The target is a CdiI immunity protein domain-containing protein from Nocardioides.

Target sequence: MEDLRQLMAAYFHQDWWAEYDGLWESAVDDFARREPDRVAGASDQIHALLDEDEADEALGQTLDDLGNFYDAGHAPGANRAWLQQVGEQLAD

Starting antibody Fv, numbered sequentially along each chain: VH: QVQLVQSGAEVKKPGASVKVSCKASGYTFTSYTIHWVRQAPGQRLEWMGWIIVKTGIARYSQKFQDRVTITRDTSTTTAYMELSSLRSEDTAVYYCALEPTETQLFTLEIWGQGTMVTVSS VL: DIVMTQSPDSLAVSLGERATINCKSSQSLLYSLDGKNYLAWYQQKPGQPPNLLIYWASTRESGVPDRFSGSGSGTDFTLTISSLQAEDVAVYYCHQSRGSRDTFGGGTKVEIK

Backbone model:
Amino acid sequence: MEDLRQLMAAYFHQDWWAEYDGLWESAVDDFARREPDRVAGASDQIHALLDEDEADEALGQTLDDLGNFYDAGHAPGANRAWLQQVGEQLAD
Amino acid sequence: QVQLVQSGAEVKKPGASVKVSCKASGYTFTSYTIHWVRQAPGQRLEWMGWIIVKTGIARYSQKFQDRVTITRDTSTTTAYMELSSLRSEDTAVYYCALEPTETQLFTLEIWGQGTMVTVSS
Amino acid sequence: DIVMTQSPDSLAVSLGERATINCKSSQSLLYSLDGKNYLAWYQQKPGQPPNLLIYWASTRESGVPDRFSGSGSGTDFTLTISSLQAEDVAVYYCHQSRGSRDTFGGGTKVEIK
């Protein structure tokens, strides 16, 4: 999880909202541009987490333990949906 | 020494597309970003987009997002910029430029010679 | 996109005198984690592609003469040519790379008065 940890801890840090003007897409783009050697690893780690059959709240806790401060909200499956979008942005 | 060599001049009619190539030679690192920047005669530089060569991830200027596609072929160390639905105001010199990743400067260090694209009826 | 506004559009300066070019961004170019402003200055002479002069707002690229200096932080930046030489006749552009999408300023044409 080292590459996904780097994305979460360094780009979705406690002040990420101010850094990226509230645009999570901009934080992901910054990661891709600054650390292209980590993109494939982070994408693989996202896919591994999404393949696990766990509750969305447990996925959210995993992301928080990796250093994430992005709040996907409380709707059913919100963390999974957001992480899927992050993975898609790293692939494109 | 590192060079970016671009394809030759093009003349197009309005409504056509153009695809300009940019071959990197003498560059031994695989981690770099290619930018496309255009300049109409006597006018300012306009940034069009970048592509991260290692990943293929590309981002575009809002102005060009609907008409530009930037791609790369890592086997030939070549990047491409395709601009569709050409208009007369697209007449410009199109430059490619290289941004090394390892420096973290995010600057355009090496520039191609430019490709003149003329759009006329 | 972050808008970059340069002033003046053109500038005529006597040989050996100071030229001052301003650049303003619509958003801060400071990256808080490294303390760097992602603002660069390029020089473009007729018929040539641009050349990098200054990066991180104030750091000269290797081989750039000492008469070129950059200053500023956040949204307001300045390029100064302390003693204009004949070979400095060019168009100067500021450029930001802090956002996902880069932008250039409109350019400042510097001429000998």

Every structure and binding change described here is a computational prediction, not an experimental observation.

## Light-chain Tyr38

Does arginine in place of light-chain Tyr38 disrupt association with the target? Yes, predicted association is severely disrupted, and the starting design remains the parent sequence. The tyrosine, in CDR-L1, only grazes the target's Arg34. The variant has no reliable bound structure, but repulsion between neighboring arginines is a plausible cause.

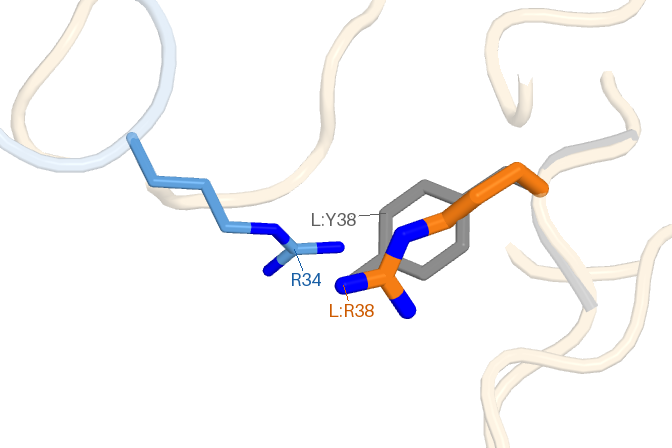
Arginine (orange) in place of light-chain Tyr38 (gray), overlaid on the parent's pose beside the target's Arg34 (blue). The close-ups each come from a single predicted structure, whose polar contacts are dashed; only those that persist from model to model count as bonds in the text.

## Heavy-chain Lys54

Is a variant with leucine in place of heavy-chain Lys54 worth pursuing? Yes, it is predicted to bind better, and it becomes the parent sequence. This CDR-H2 lysine forms a salt bridge with the target's Asp37. Leucine gives that up but rests against both Asp37 and Pro36, and heavy-chain Ile52 now reaches Pro36 too. Covering the nonpolar proline ring seems to be worth more than the charge pair.

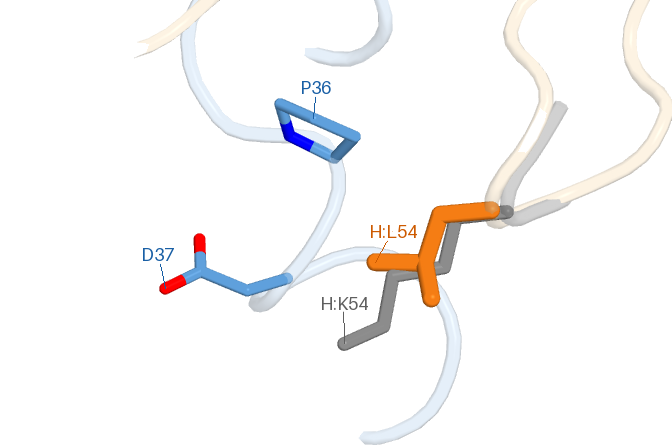
Leucine in place of heavy-chain Lys54, with the target's Pro36 and Asp37.

## Heavy-chain Arg59

Does isoleucine in place of heavy-chain Arg59 damage the interface? Yes, binding is expected to suffer badly, so the parent sequence stays. The arginine, also in CDR-H2, lies against the target's Asp29 and forms a salt bridge with it. The variant cannot be placed with confidence, but a short, nonpolar side chain would presumably leave that carboxylate without its charged partner.

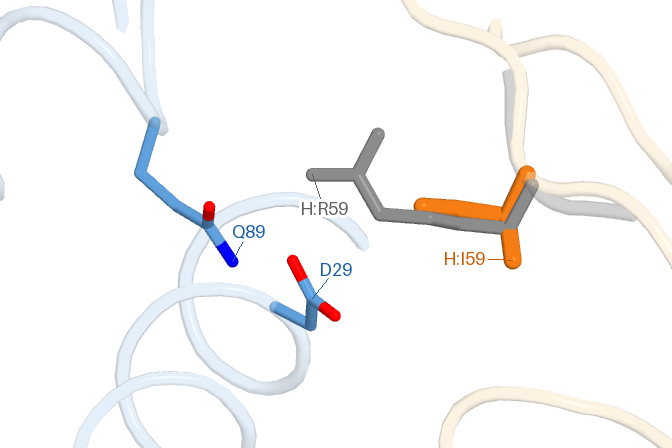
Isoleucine in place of heavy-chain Arg59, overlaid on the parent's pose near the target's Asp29 and Gln89.

## Light-chain Tyr31

Does serine in place of light-chain Tyr31 disrupt association? No, predicted association is greatly promoted, and the replacement is carried forward. The tyrosine sits against the target's Glu19 and Arg34, which serine only brushes. Meanwhile, light-chain Leu33 gains contact with the target's Tyr11 and Arg34, and light-chain Gln27 with its Asp21. Removing the bulky ring may let CDR-L1 settle more comfortably.

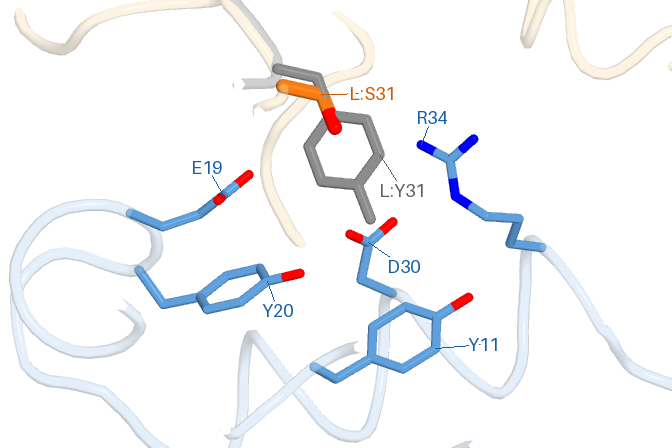
Serine in place of light-chain Tyr31, with target residues including Tyr11, Glu19 and Arg34.

## Heavy-chain Phe106 and light-chain Ser100

Is it worth pursuing leucine in place of heavy-chain Phe106 together with threonine in place of light-chain Ser100? Not for binding, which is predicted to be about the same, and the pair is not kept. In CDR-H3, leucine lies against the target's Arg33 and Arg34 as phenylalanine does. In CDR-L3, threonine still touches the target's Asp29 but loses serine's hydrogen bond to it.

Elsewhere, light-chain Ser31 and Arg98 gain hydrogen bonds to the target's Glu19, while light-chain Gln27 leaves Asp21. These gains and losses may cancel.

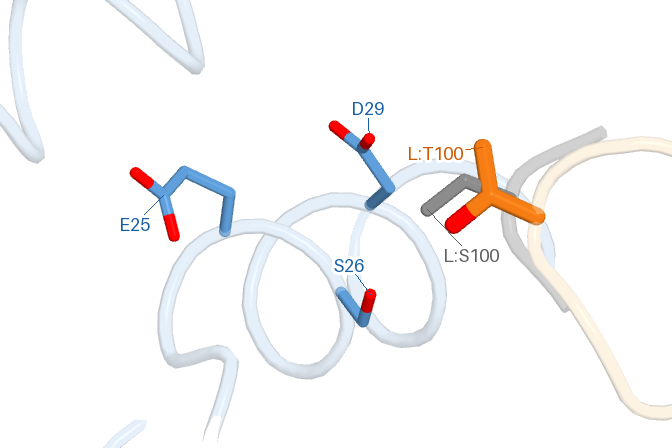
Threonine in place of light-chain Ser100, with the target's Glu25, Ser26 and Asp29.

## Heavy-chain Phe106 and light-chain Leu33

Does leucine in place of heavy-chain Phe106, combined with asparagine in place of light-chain Leu33, damage the interface? No, predicted binding benefits, and both enter the parent sequence. Leu106 again preserves contact with the target's Arg33 and Arg34. Asn33 trades leucine's packing against the target's Tyr11 and Arg34 for hydrogen bonds to His13 and Glu19, a natural role for an amide.

Light-chain Ser31 and Arg98 again gain hydrogen bonds to Glu19. The light chain also loses its Gln27 contact with Asp21 and two salt bridges, from its Asp34 to the target's Arg34 and from its Arg98 to the target's Asp30. The asparagine's bonds are an appealing explanation for the gain, but neither replacement is tested alone.

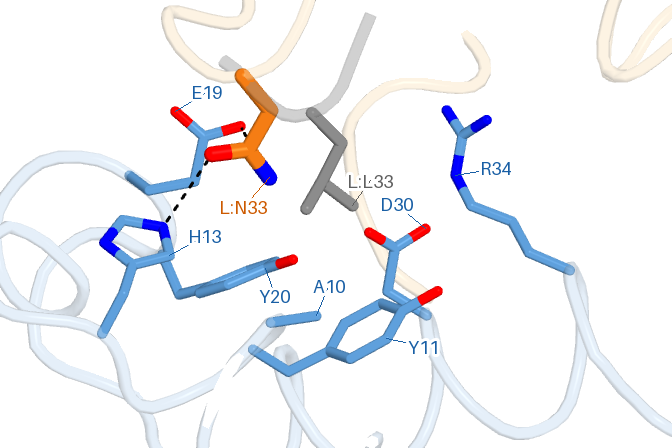
Asparagine in place of light-chain Leu33, with target residues including Tyr11, His13, Glu19 and Arg34.

## Light-chain Asn33

Does proline in place of light-chain Asn33 disrupt association? Yes, modelled association weakens, so asparagine stays. Proline still touches the target's Glu19 but cannot donate hydrogen bonds to it or to His13. Neighboring light-chain Ser32 also loses a hydrogen bond to Glu19, perhaps because proline constrains the loop. This patch appears to favor polar partners.

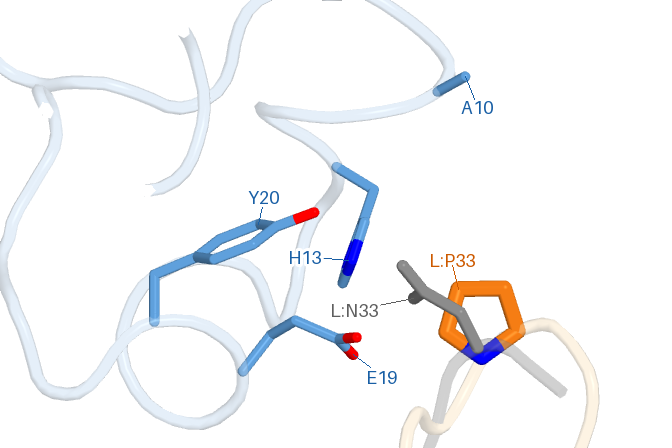
Proline in place of light-chain Asn33, with the target's Ala10, His13, Glu19 and Tyr20.

## Heavy-chain Leu106 and light-chain Ser31

Is a variant with proline in place of heavy-chain Leu106 and tyrosine in place of light-chain Ser31 worth pursuing? No, it is predicted to bind far worse, and both are dropped. In the parent sequence, Leu106 rests on the target's Arg33 and Arg34, and Ser31 hydrogen-bonds to its Glu19. The variant yields no trustworthy structure. Restoring tyrosine reverses an earlier gain and proline could distort CDR-H3, but their effects cannot be separated.

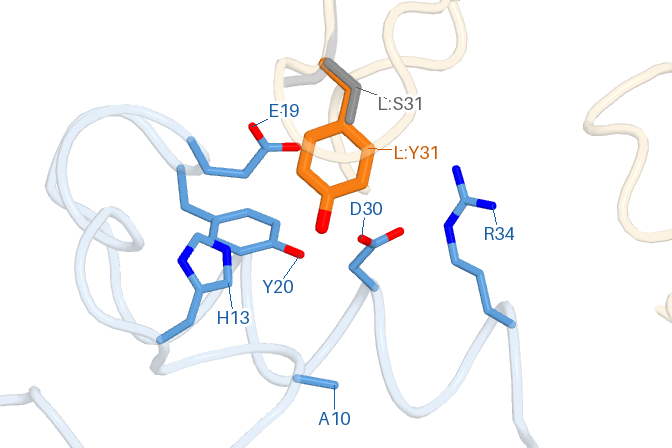
Tyrosine in place of light-chain Ser31, overlaid on the parent's pose near target residues including Glu19 and Arg34.

## Heavy-chain Ile57 and Leu106

Do methionine in place of heavy-chain Ile57 and tryptophan in place of heavy-chain Leu106 damage the interface? No, predicted binding holds about level, and the parent sequence is retained. Position 57, in CDR-H2, shifts from the target's Leu90 to Ala32, while tryptophan keeps contact with Arg34 but not Arg33.

Heavy-chain Arg59 swaps a hydrogen bond to the target's Gln89 backbone for a salt bridge with Asp92, and CDR-L1 gains hydrogen bonds to Tyr11 and His13. Heavy-chain Thr55 loses Val39, and heavy-chain Gln104 loses its bond to the Arg34 backbone. The larger side chains seem to redistribute contacts without a net benefit.

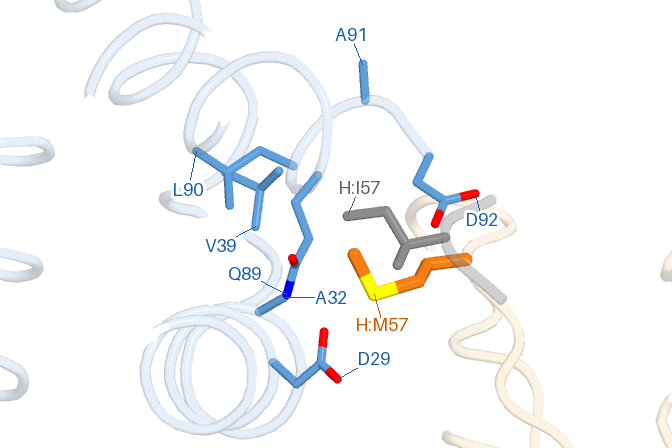
Methionine in place of heavy-chain Ile57, with target residues including Ala32, Val39 and Leu90.

## Light-chain Arg98

Does methionine in place of light-chain Arg98 disrupt association? No, predicted association is essentially unaffected, and arginine stays. This CDR-L3 arginine forms a salt bridge and a backbone hydrogen bond with the target's Glu19, whereas methionine only leans against it. Heavy-chain Ile57 gains contact with the target's Val39, and light-chain Ser100 a hydrogen bond to its Ser26. The charge may be dispensable because CDR-L1 already supplies Glu19 with polar partners.

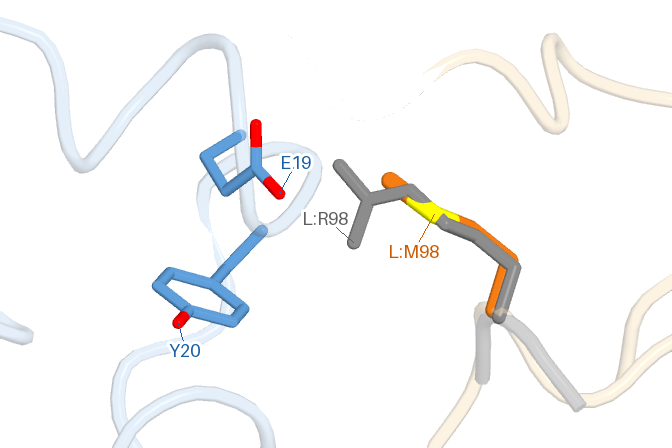
Methionine in place of light-chain Arg98, with the target's Glu19 and Tyr20.

## Light-chain Ser97

Is proline in place of light-chain Ser97 worth pursuing? Not for binding, which is computed to be roughly unchanged, so it is not adopted. The CDR-L3 serine hardly reaches the target's Arg33, while proline's backbone accepts a hydrogen bond from it. Light-chain Gln27 regains the target's Asp21, but light-chain Arg98 stops packing against Glu19. The extra hydrogen bond brings no evident advantage.

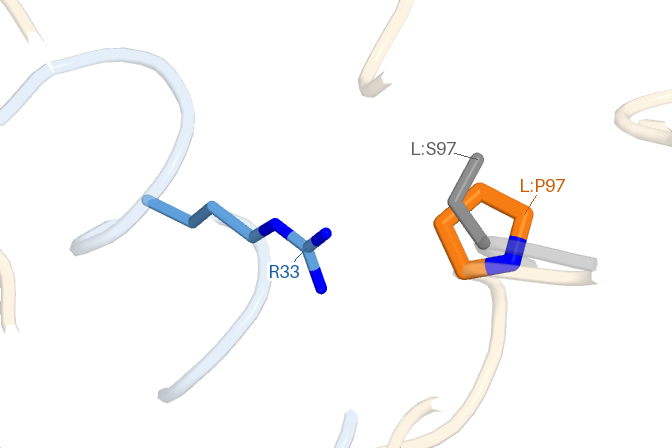
Proline in place of light-chain Ser97, with the target's Arg33.

## Light-chain Asp34

Does phenylalanine in place of light-chain Asp34 damage the interface? No, binding is expected to hold without improving, and the parent sequence stands. The CDR-L1 aspartate has no lasting target contact at this stage. Phenylalanine lies against the target's Arg34, but light-chain Tyr38 loses that same contact, so one ring may simply substitute for another. Light-chain Asn33 gains packing against the target's His13 and loses its hydrogen bond to Glu19.

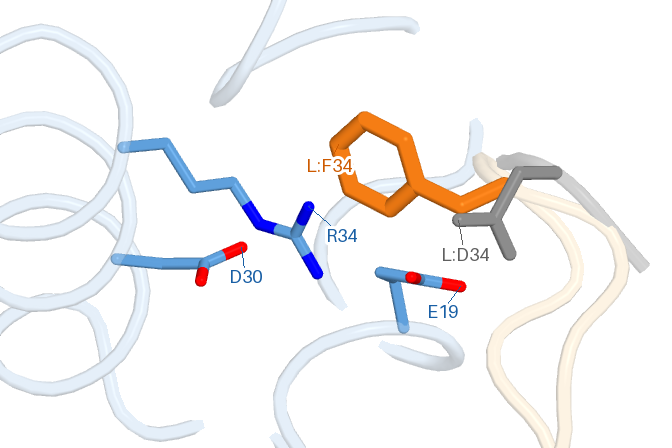
Phenylalanine in place of light-chain Asp34, with the target's Glu19, Asp30 and Arg34.

## Heavy-chain Gln104

Does tyrosine in place of heavy-chain Gln104 disrupt association? Yes, predicted association is weaker, and glutamine stays. This CDR-H3 residue touches the target's Arg34 and hydrogen-bonds to both its backbone and its side chain. Tyrosine keeps only the packing, and a new contact between heavy-chain Ile57 and the target's Asp92 apparently cannot compensate. An amide, able to both donate and accept hydrogen bonds, seems the better fit.

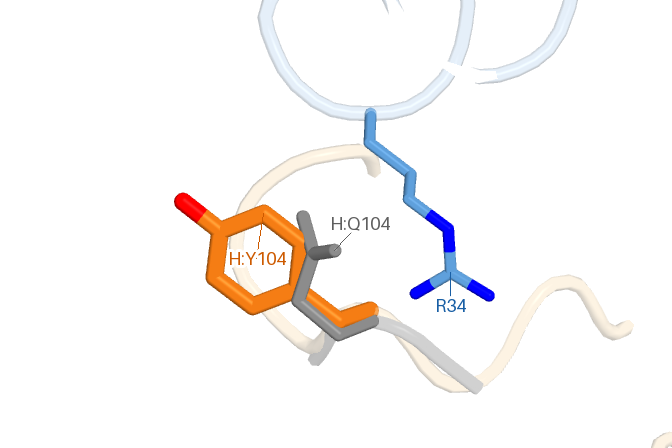
Tyrosine in place of heavy-chain Gln104, with the target's Arg34.

## Heavy-chain His35 and Thr55

Is a variant with tyrosine in place of heavy-chain His35 and glycine in place of heavy-chain Thr55 worth pursuing? No, it is predicted to bind much worse, and neither is kept. His35, in CDR-H1, only skims the target's Arg33, while Thr55, in CDR-H2, covers its Pro36 and Val39. Tyrosine might crowd Arg33, and glycine removes the side chain that does the covering. With no dependable structure for the variant, either or both could be responsible.

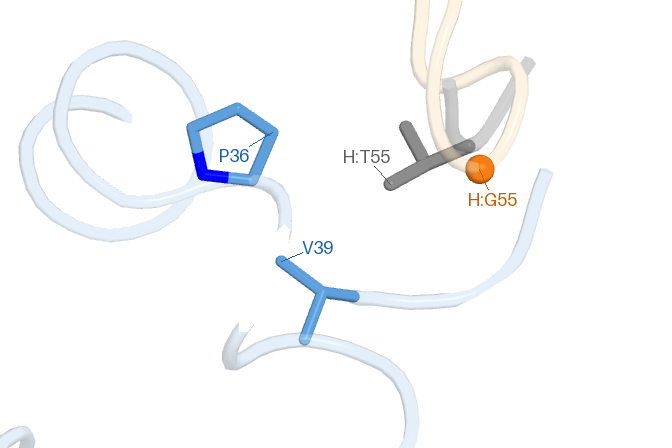
Glycine in place of heavy-chain Thr55, overlaid on the parent's pose beside the target's Pro36 and Val39.

## Heavy-chain Arg59 again

Does tyrosine in place of heavy-chain Arg59 damage the interface? Yes, predicted binding suffers greatly, so arginine stays. Tyrosine still touches the target's Asp29 and hydrogen-bonds to it, but the salt bridge and the hydrogen bond to the Gln89 backbone are gone. Together with the isoleucine result, this suggests that the position depends on arginine's charge and reach.

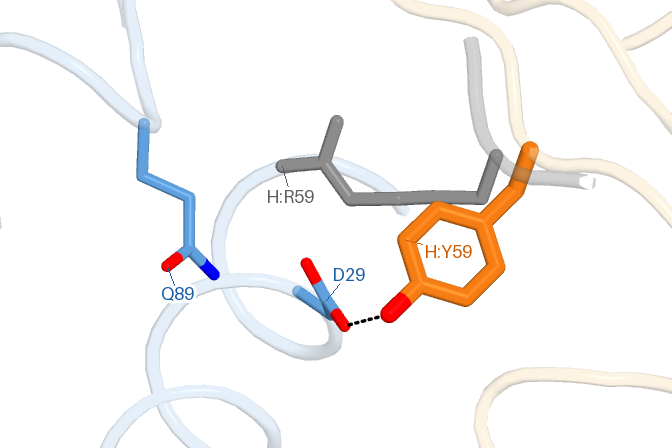
Tyrosine in place of heavy-chain Arg59, with the target's Asp29 and Gln89.

## What this target wants

The best design carries heavy-chain Leu54 and Leu106 and light-chain Ser31 and Asn33. It has a confidently modelled interface and is predicted to bind far better than the starting design.

Final sequence: VH: QVQLVQSGAEVKKPGASVKVSCKASGYTFTSYTIHWVRQAPGQRLEWMGWIIVLTGIARYSQKFQDRVTITRDTSTTTAYMELSSLRSEDTAVYYCALEPTETQLLTLEIWGQGTMVTVSS VL: DIVMTQSPDSLAVSLGERATINCKSSQSLLSSNDGKNYLAWYQQKPGQPPNLLIYWASTRESGVPDRFSGSGSGTDFTLTISSLQAEDVAVYYCHQSRGSRDTFGGGTKVEIK

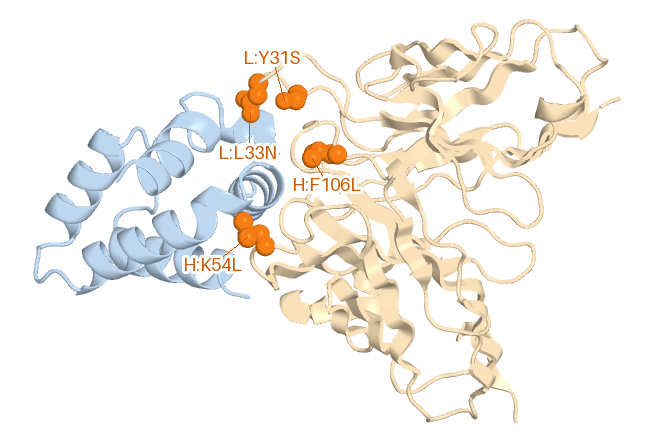
The final complex, with the target in pale blue, the binder in pale orange and the replaced side chains as orange spheres.

Along the target's helical stretch from Asp29 to Val39, the predictions favor arginine at heavy-chain 59 facing Asp29, glutamine at heavy-chain 104 bonding to Arg34, and leucine at heavy-chain 54 joining Ile52 and Thr55 over Pro36. The target's Arg33 is held by heavy-chain Trp50 and by salt bridges from heavy-chain Glu99 and light-chain Asp102, though none of these is varied. Heavy-chain 106 appears to accept several sizable hydrophobic side chains.

Around the target's His13 and Glu19, the predictions favor small hydrogen-bond donors, with serine at light-chain 31 and 32 and asparagine at 33. The charge on light-chain Arg98 looks optional.

They disfavor uncharged replacements for heavy-chain Arg59, arginine at light-chain 38 beside the target's Arg34, proline at light-chain 33, and tyrosine at light-chain 31 or heavy-chain 104. The pairings of heavy-chain Tyr35 with Gly55, and of heavy-chain Pro106 with light-chain Tyr31, are also predicted to be poor choices.